Scientist: The target is UPF0145 protein MJ1413 from Methanocaldococcus jannaschii: MGGMITTTTPYIEGKKIIKYLGFVHGVASVYVTVKYYEDVKDAYERALRESEDTALIRMVDNAKKLGANAIIGINSNYAMVGEKGDMIMVGIYGTAVVVEEDG

The starting nanobody, numbered sequentially along its chain, is: QVQLVESGGGMVQPGGSLRLSCAASGFWFDDYSMSWVRRAPGKGPEWVSFISSSGGETIYADSVKGRFTISRDNAKNTLYLQMNSLKPEDTALYYCARLYRIGFEHDHWGQGTQVTVSS

Folding the sequences together gives this model.
């Protein structure tokens, strides 16, 4: 979807990097909300997934604006934030590149 | 069984408005982020908009920012796209899509609803 290759590795097998476009990131945070009769562990995991989804889409959108077709070296950081420590913040970052078939 | 059914498409003049709906069933709708994706004639799929599972975050493609509004009603298992100031370039088959996992993957799609913008 969208043609953006994303990877945690510094390269993509079968592709060569023809341009380095620079650092990209996406950040998001979500309040942890426990649903009625829900296990608290499940609420934390759901909030984490929502924050990750949002941060990833933001990073991909930023990479597209640079003209990238791939993001390499992706890493993420997580923090509990907010006045009561009830928000999960996720930062995802990588290097936006242009790749083409190797060969 | 997961089902996504889009509706609300039609023909409109440039500058007009349409509101698309997507009825979701067969899964816990409020656990999933959702997107609208469109396919214009002879083109590949183009991502239009994203909404997080809670509805707290929305993101738009540059081509639709300021004109389109994504929303969801988790109590009714329904996703919406309000489309204003429509242009001929918005002519496409519009799909509702469920985001499954990190990596910008969508694992289920509706059949689409046609939007045609012409004078």
């Amino acid at each position: 979807m969208g043609g953006m290759i994303t990877t945690t590795t510094p390269y993509i097998e079968g592709k060569k990097i023809i341009k380095y476009l620079g650092f990209v990131h996406g950040v998001a945070s979500v309040y942890v909300t426990v649903k009625y009769y829900e296990d608290v562990k499940d609420a934390y995991e759901r909030a984490l997934r929502e924050s990750e989804d949002t941060a990833l889409i933001r990073m991909v959108d930023n990479a597209k604006k640079l003209g990238a077709n791939a993001i390499i070296g992706i890493n993420s950081n997580y923090a509990m934030v907010g006045e009561k420590g009830d928000m999960i913040m996720v930062g995802i970052y990588g290097t936006a590149v242009v790749v083409e078939e190797d060969g | 069984q997961v089902q996504l059914v889009e509706s609300g498409g039609g023909m409109v003049q440039p500058g007009g408005s349409l509101r698309l709906s997507c009825a979701a069933s067969g899964f816990w709708f409020d656990d999933y982020s959702m997107s609208w994706v469109r396919r214009a004639p002879g083109k590949g799929p183009e991502w239009v908009s994203f909404i997080s599972s809670s509805g707290g975050e929305t993101i738009y493609a540059d081509s639709v920012k300021g004109r389109f509004t994504i929303s969801r009603d988790n109590a009714k298992n329904t996703l919406y796209l309000q489309m204003n100031s429509l242009k001929p370039e918005d002519t496409a088959l519009y799909y509702c899509a469920r985001l499954y996992r990190i990596g910008f993957e969508h694992d289920h799609w509706g059949q689409g609803t046609q939007v045609t913008v012409s004078s």

Colleague: Every structure and binding outcome here comes from computation rather than measurement.

Scientist: Does W28->S, in CDR1, weaken or strengthen the association with the target?

Colleague: Neither, by prediction, so the starting design remains the incumbent. Neither tryptophan nor serine keeps in contact with the target, which suggests the large ring is dispensable.

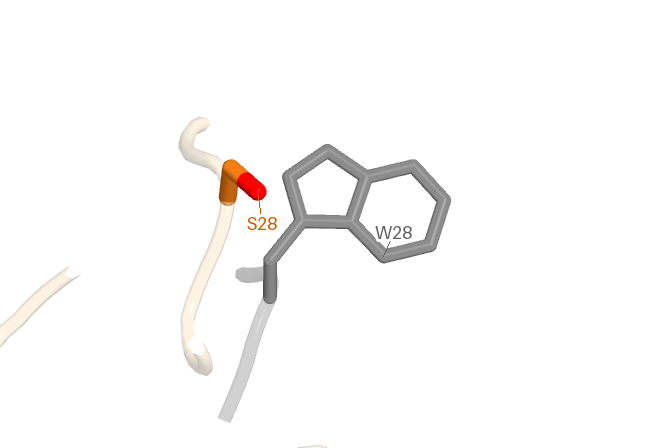
W28->S, with the old side chain gray and the new one orange; target residues, otherwise blue, are too distant to appear. Each close-up shows one of several predicted models, with close polar atoms joined by dashes; the text counts only contacts that most of the models share.

Scientist: Does binding rise after D31->W, also in CDR1?

Colleague: No, predicted binding stays flat, and the edit is dropped. Aspartate forms a salt bridge with target K35. Tryptophan instead lies against target Y37, D42, E45, R46 and R49 and hydrogen-bonds to E38. The pose shifts, however: binder S33 loses its hydrogen bond to target D53, and binder F50 leaves target D53 and T54. The gains and losses may cancel.

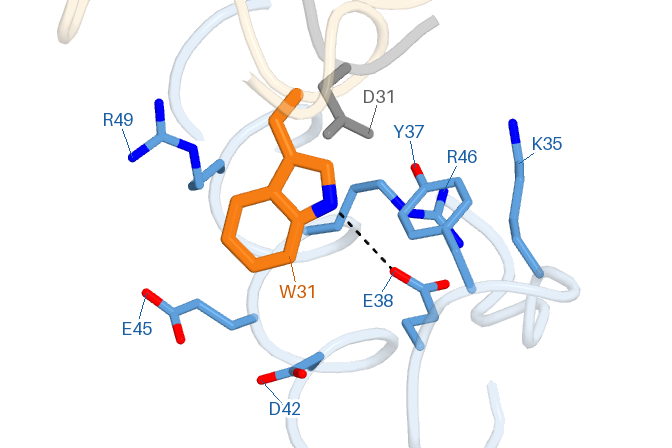
D31->W with target K35, Y37, E38, D42, E45, R46 and R49.

Scientist: Would the W28->P mutant outcompete the incumbent?

Colleague: Plausibly, by a slight predicted margin, and it becomes the incumbent. Proline makes no lasting target contact either, so the contacts don't explain this. Its ring restricts the backbone and might steady CDR1.

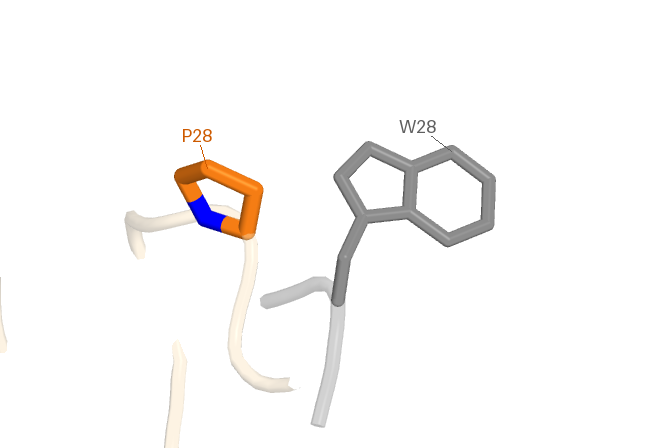
W28->P, with no target residue near enough to draw.

Scientist: Does L99->K, in CDR3, weaken or strengthen the association?

Colleague: It is predicted to do neither, so leucine stays. Leucine rests against target D53 and I57. Lysine adds a salt bridge to D53 but loses I57, as does binder W47. The charge pair may only repay the cost of drawing lysine out of water.

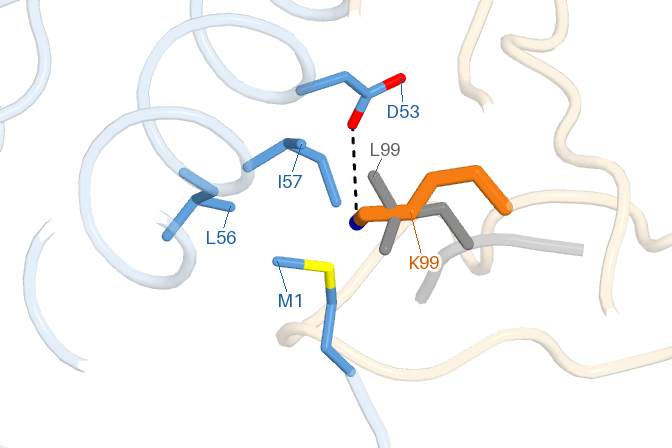
L99->K with target M1, D53, L56 and I57.

Scientist: Does binding rise after D30->Q, in CDR1?

Colleague: No, it is expected to fall, and aspartate stays. Its salt bridge with target K35 gives way to a glancing contact. Glutamine is polar but neutral, so the negative charge probably matters beside this loop lysine.

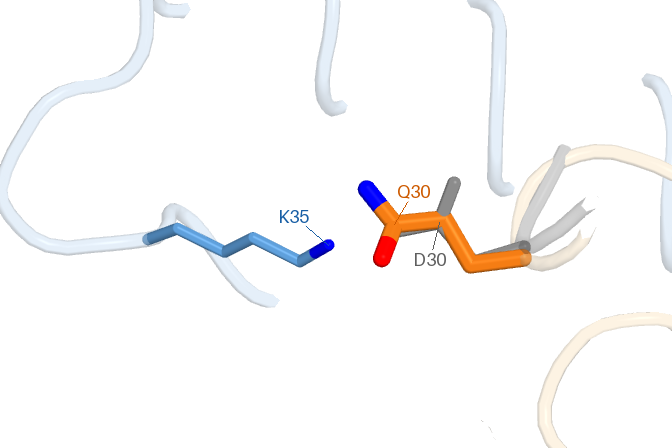
D30->Q with target K35.

Scientist: Would R101->D, in CDR3, outcompete the incumbent?

Colleague: Plausibly not; they look evenly matched in the predictions, so arginine remains. It lies against target R49 despite their shared positive charge. Aspartate removes both the likely repulsion and the packing, with no stable contact of its own. The pose shifts and binder D31 pairs with target K35 and R46, while binder I59 leaves target R58, apparently an even trade.

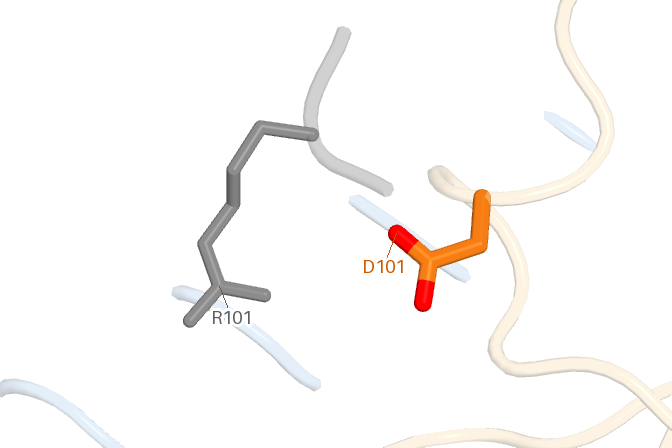
R101->D, with the old binder laid onto the new pose and no target residue near enough to draw.

Scientist: Does E57->D, in CDR2, weaken or strengthen the association?

Colleague: It strengthens the modelled association and joins P28 in the incumbent. Both acids sit against target T54 and form a salt bridge with target R58. The shorter, less flexible aspartate may hold that pairing at less cost. Binder D31 also regains a salt bridge with target K35, which could contribute.

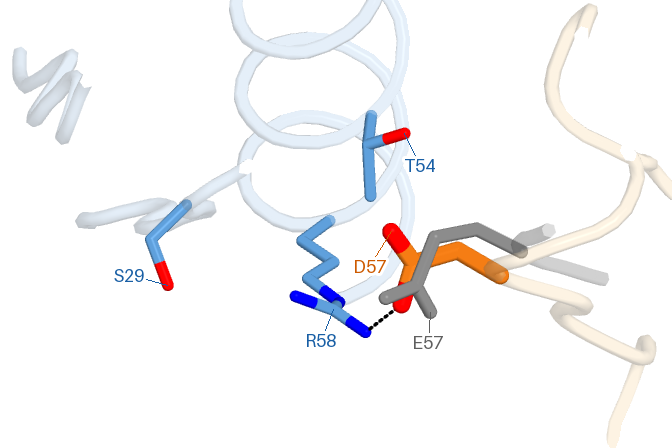
E57->D with target S29, T54 and R58.

Scientist: Does binding rise after D31->Q/H106->F, in CDR1 and CDR3?

Colleague: No, predicted binding falls, and neither edit is kept. Glutamine rests on target R46 instead of pairing with K35, and binder D30 loses its K35 salt bridge too. Phenylalanine only grazes target M1, where histidine has no regular partner. Losing both charge pairs is a plausible cause, but neither edit is tested alone.

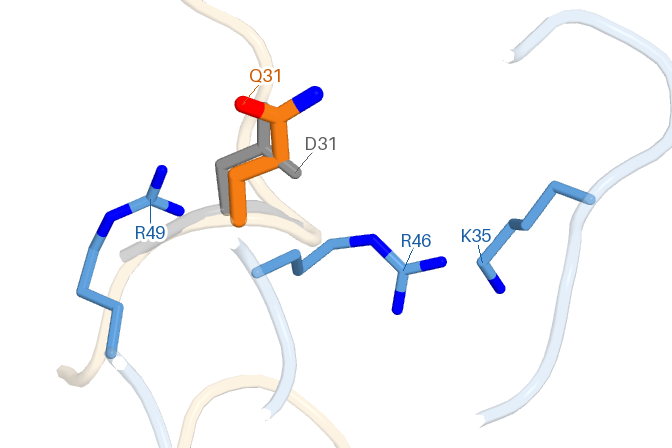
D31->Q with target K35, R46 and R49.

Scientist: Would L99->K outcompete the incumbent now that it carries D57?

Colleague: Plausibly not; the two are again computed to be about level, and leucine stays. Lysine turns packing against target D53 into a salt bridge and here also reaches target I57. Elsewhere, binder R101 loses a salt bridge with target E52. In both backgrounds, the new charge pair brings no clear net gain.

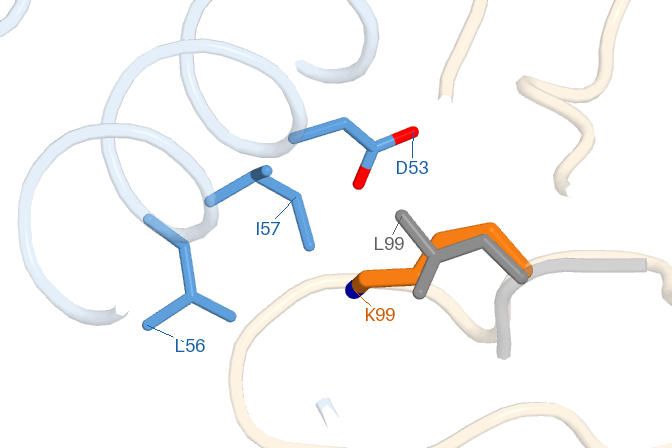
L99->K with target D53, L56 and I57.

Scientist: Does S53->R/H106->F, in CDR2 and CDR3, weaken or strengthen the association?

Colleague: It greatly weakens the predicted association, so both edits are dropped. Serine hydrogen-bonds to target E50. Arginine gives that up and pairs with target D53, but presses against the positive target R49. The salt bridges from binder D31 to target K35 and binder R101 to target E52 also go, while phenylalanine again just brushes target M1. A bulky cation in place of a small hydroxyl seems the likelier problem, though the edits are not separated.

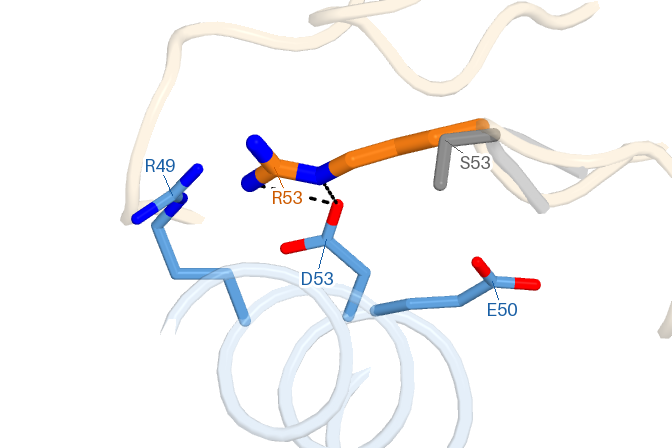
S53->R with target R49, E50 and D53.

Scientist: Does binding rise after I102->W/H106->Y, both in CDR3?

Colleague: Yes, it is predicted to rise, and both edits enter the incumbent. Neither old residue has a persistent contact in the preceding design. Tryptophan now skims target E52, and tyrosine lightly touches target M1 and I57. The rings may cover the edge of the interface, but such faint contacts explain little, and neither edit can take the credit alone.

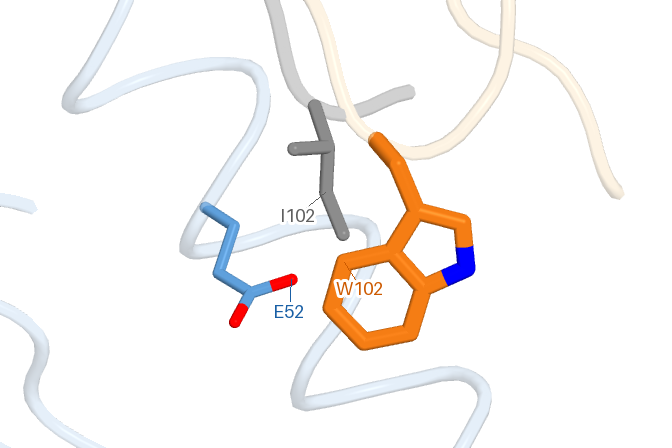
I102->W with target E52.

Scientist: Would S52->Y/G56->H, both in CDR2, outcompete the incumbent?

Colleague: No, it is expected to lose by a wide margin, and neither edit is kept. Serine nestles against target E50 and hydrogen-bonds to it, whereas tyrosine reaches target V30 and T54. Histidine loses glycine's faint contact with E50. The pose shifts, separating binder S33 from target D53 and binder F50 from target T54. This loop may lack room for larger residues, though either edit could be responsible.

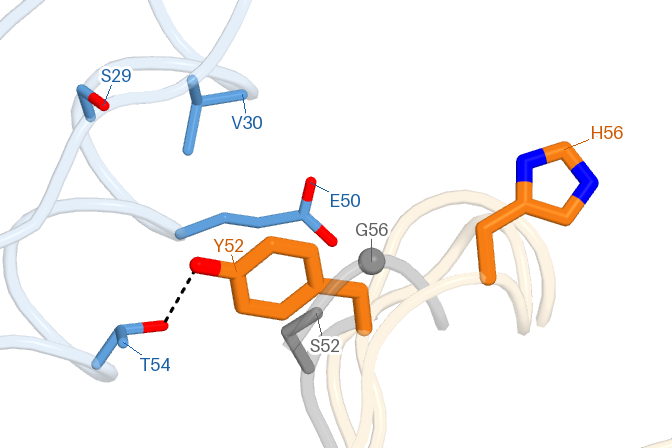
S52->Y/G56->H with target S29, V30, E50 and T54.

Scientist: Does G103->H, in CDR3, weaken or strengthen the association?

Colleague: Neither, as modelled, so glycine stays. Its marginal contact with target L56 is replaced by a backbone hydrogen bond to target T6. Binder F104 meanwhile trades target T6 for I57, so contacts seem rearranged more than improved.

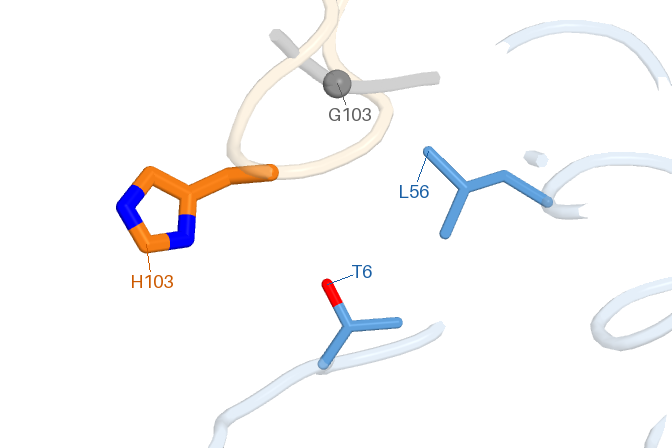
G103->H with target T6 and L56.

Scientist: Does binding rise after I59->V, in CDR2?

Colleague: No, computed binding stays flat, and isoleucine remains. It spans target I57 and R58, while valine, one carbon smaller, keeps only I57. Binder framework residue W47 gains contact with target I57, perhaps compensating.

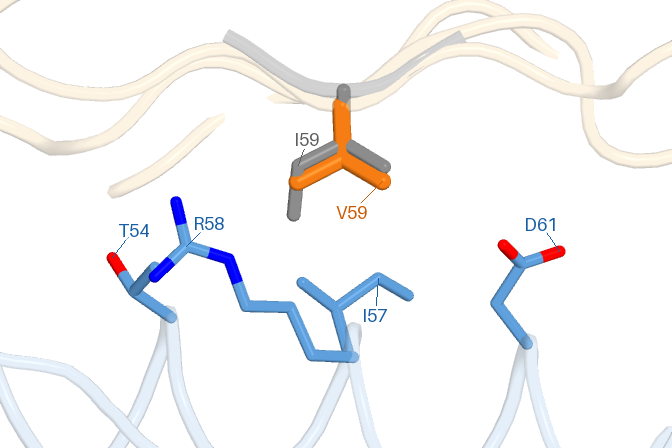
I59->V with target T54, I57, R58 and D61.

Scientist: Which design ranks best overall?

Colleague: The W28->P/E57->D/I102->W/H106->Y mutant. It is predicted to bind far better than the start, with moderate confidence in its modelled interface. Its sequence is: QVQLVESGGGMVQPGGSLRLSCAASGFPFDDYSMSWVRRAPGKGPEWVSFISSSGGDTIYADSVKGRFTISRDNAKNTLYLQMNSLKPEDTALYYCARLYRWGFEYDHWGQGTQVTVSS

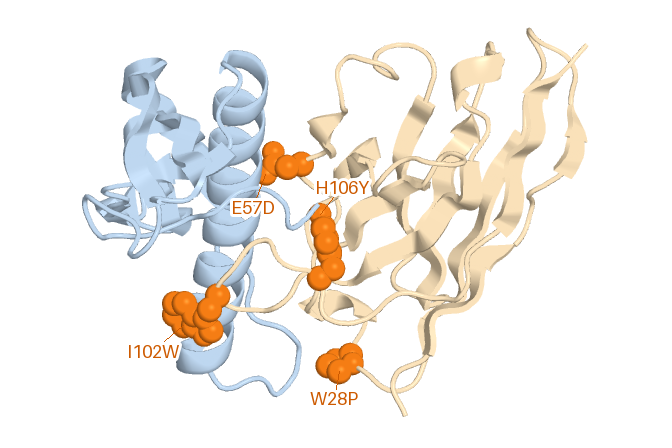
The whole final complex, with the target pale blue, the binder pale orange and the side chains that differ from the start as orange spheres.

Scientist: What does this target want from a binder?

Colleague: The predictions favor small hydroxyl side chains against its helical acids: binder S52, S53 and S54 around target E50, and binder S33 at target D53. Hydrophobic residues sit alongside, with binder F50, I59 and L99 covering target D53, T54 and I57, and binder F104 meeting target T6, L56 and V60. Valine at binder position 59 and lysine at 99 are tolerated.

They also favor acids facing the target's positive charges: binder D30 and D31 at target K35, and aspartate over glutamate at binder position 57, opposite target R58. D31 can give way to a broadly packing tryptophan, though without gain. Proline at binder position 28 helps slightly, and W102 with Y106 helps as a pair, for uncertain reasons.

They argue against neutralizing binder D30 or crowding the CDR2 loop at target E50 with bulky residues. Before valuing any new contact, check which existing ones it displaces.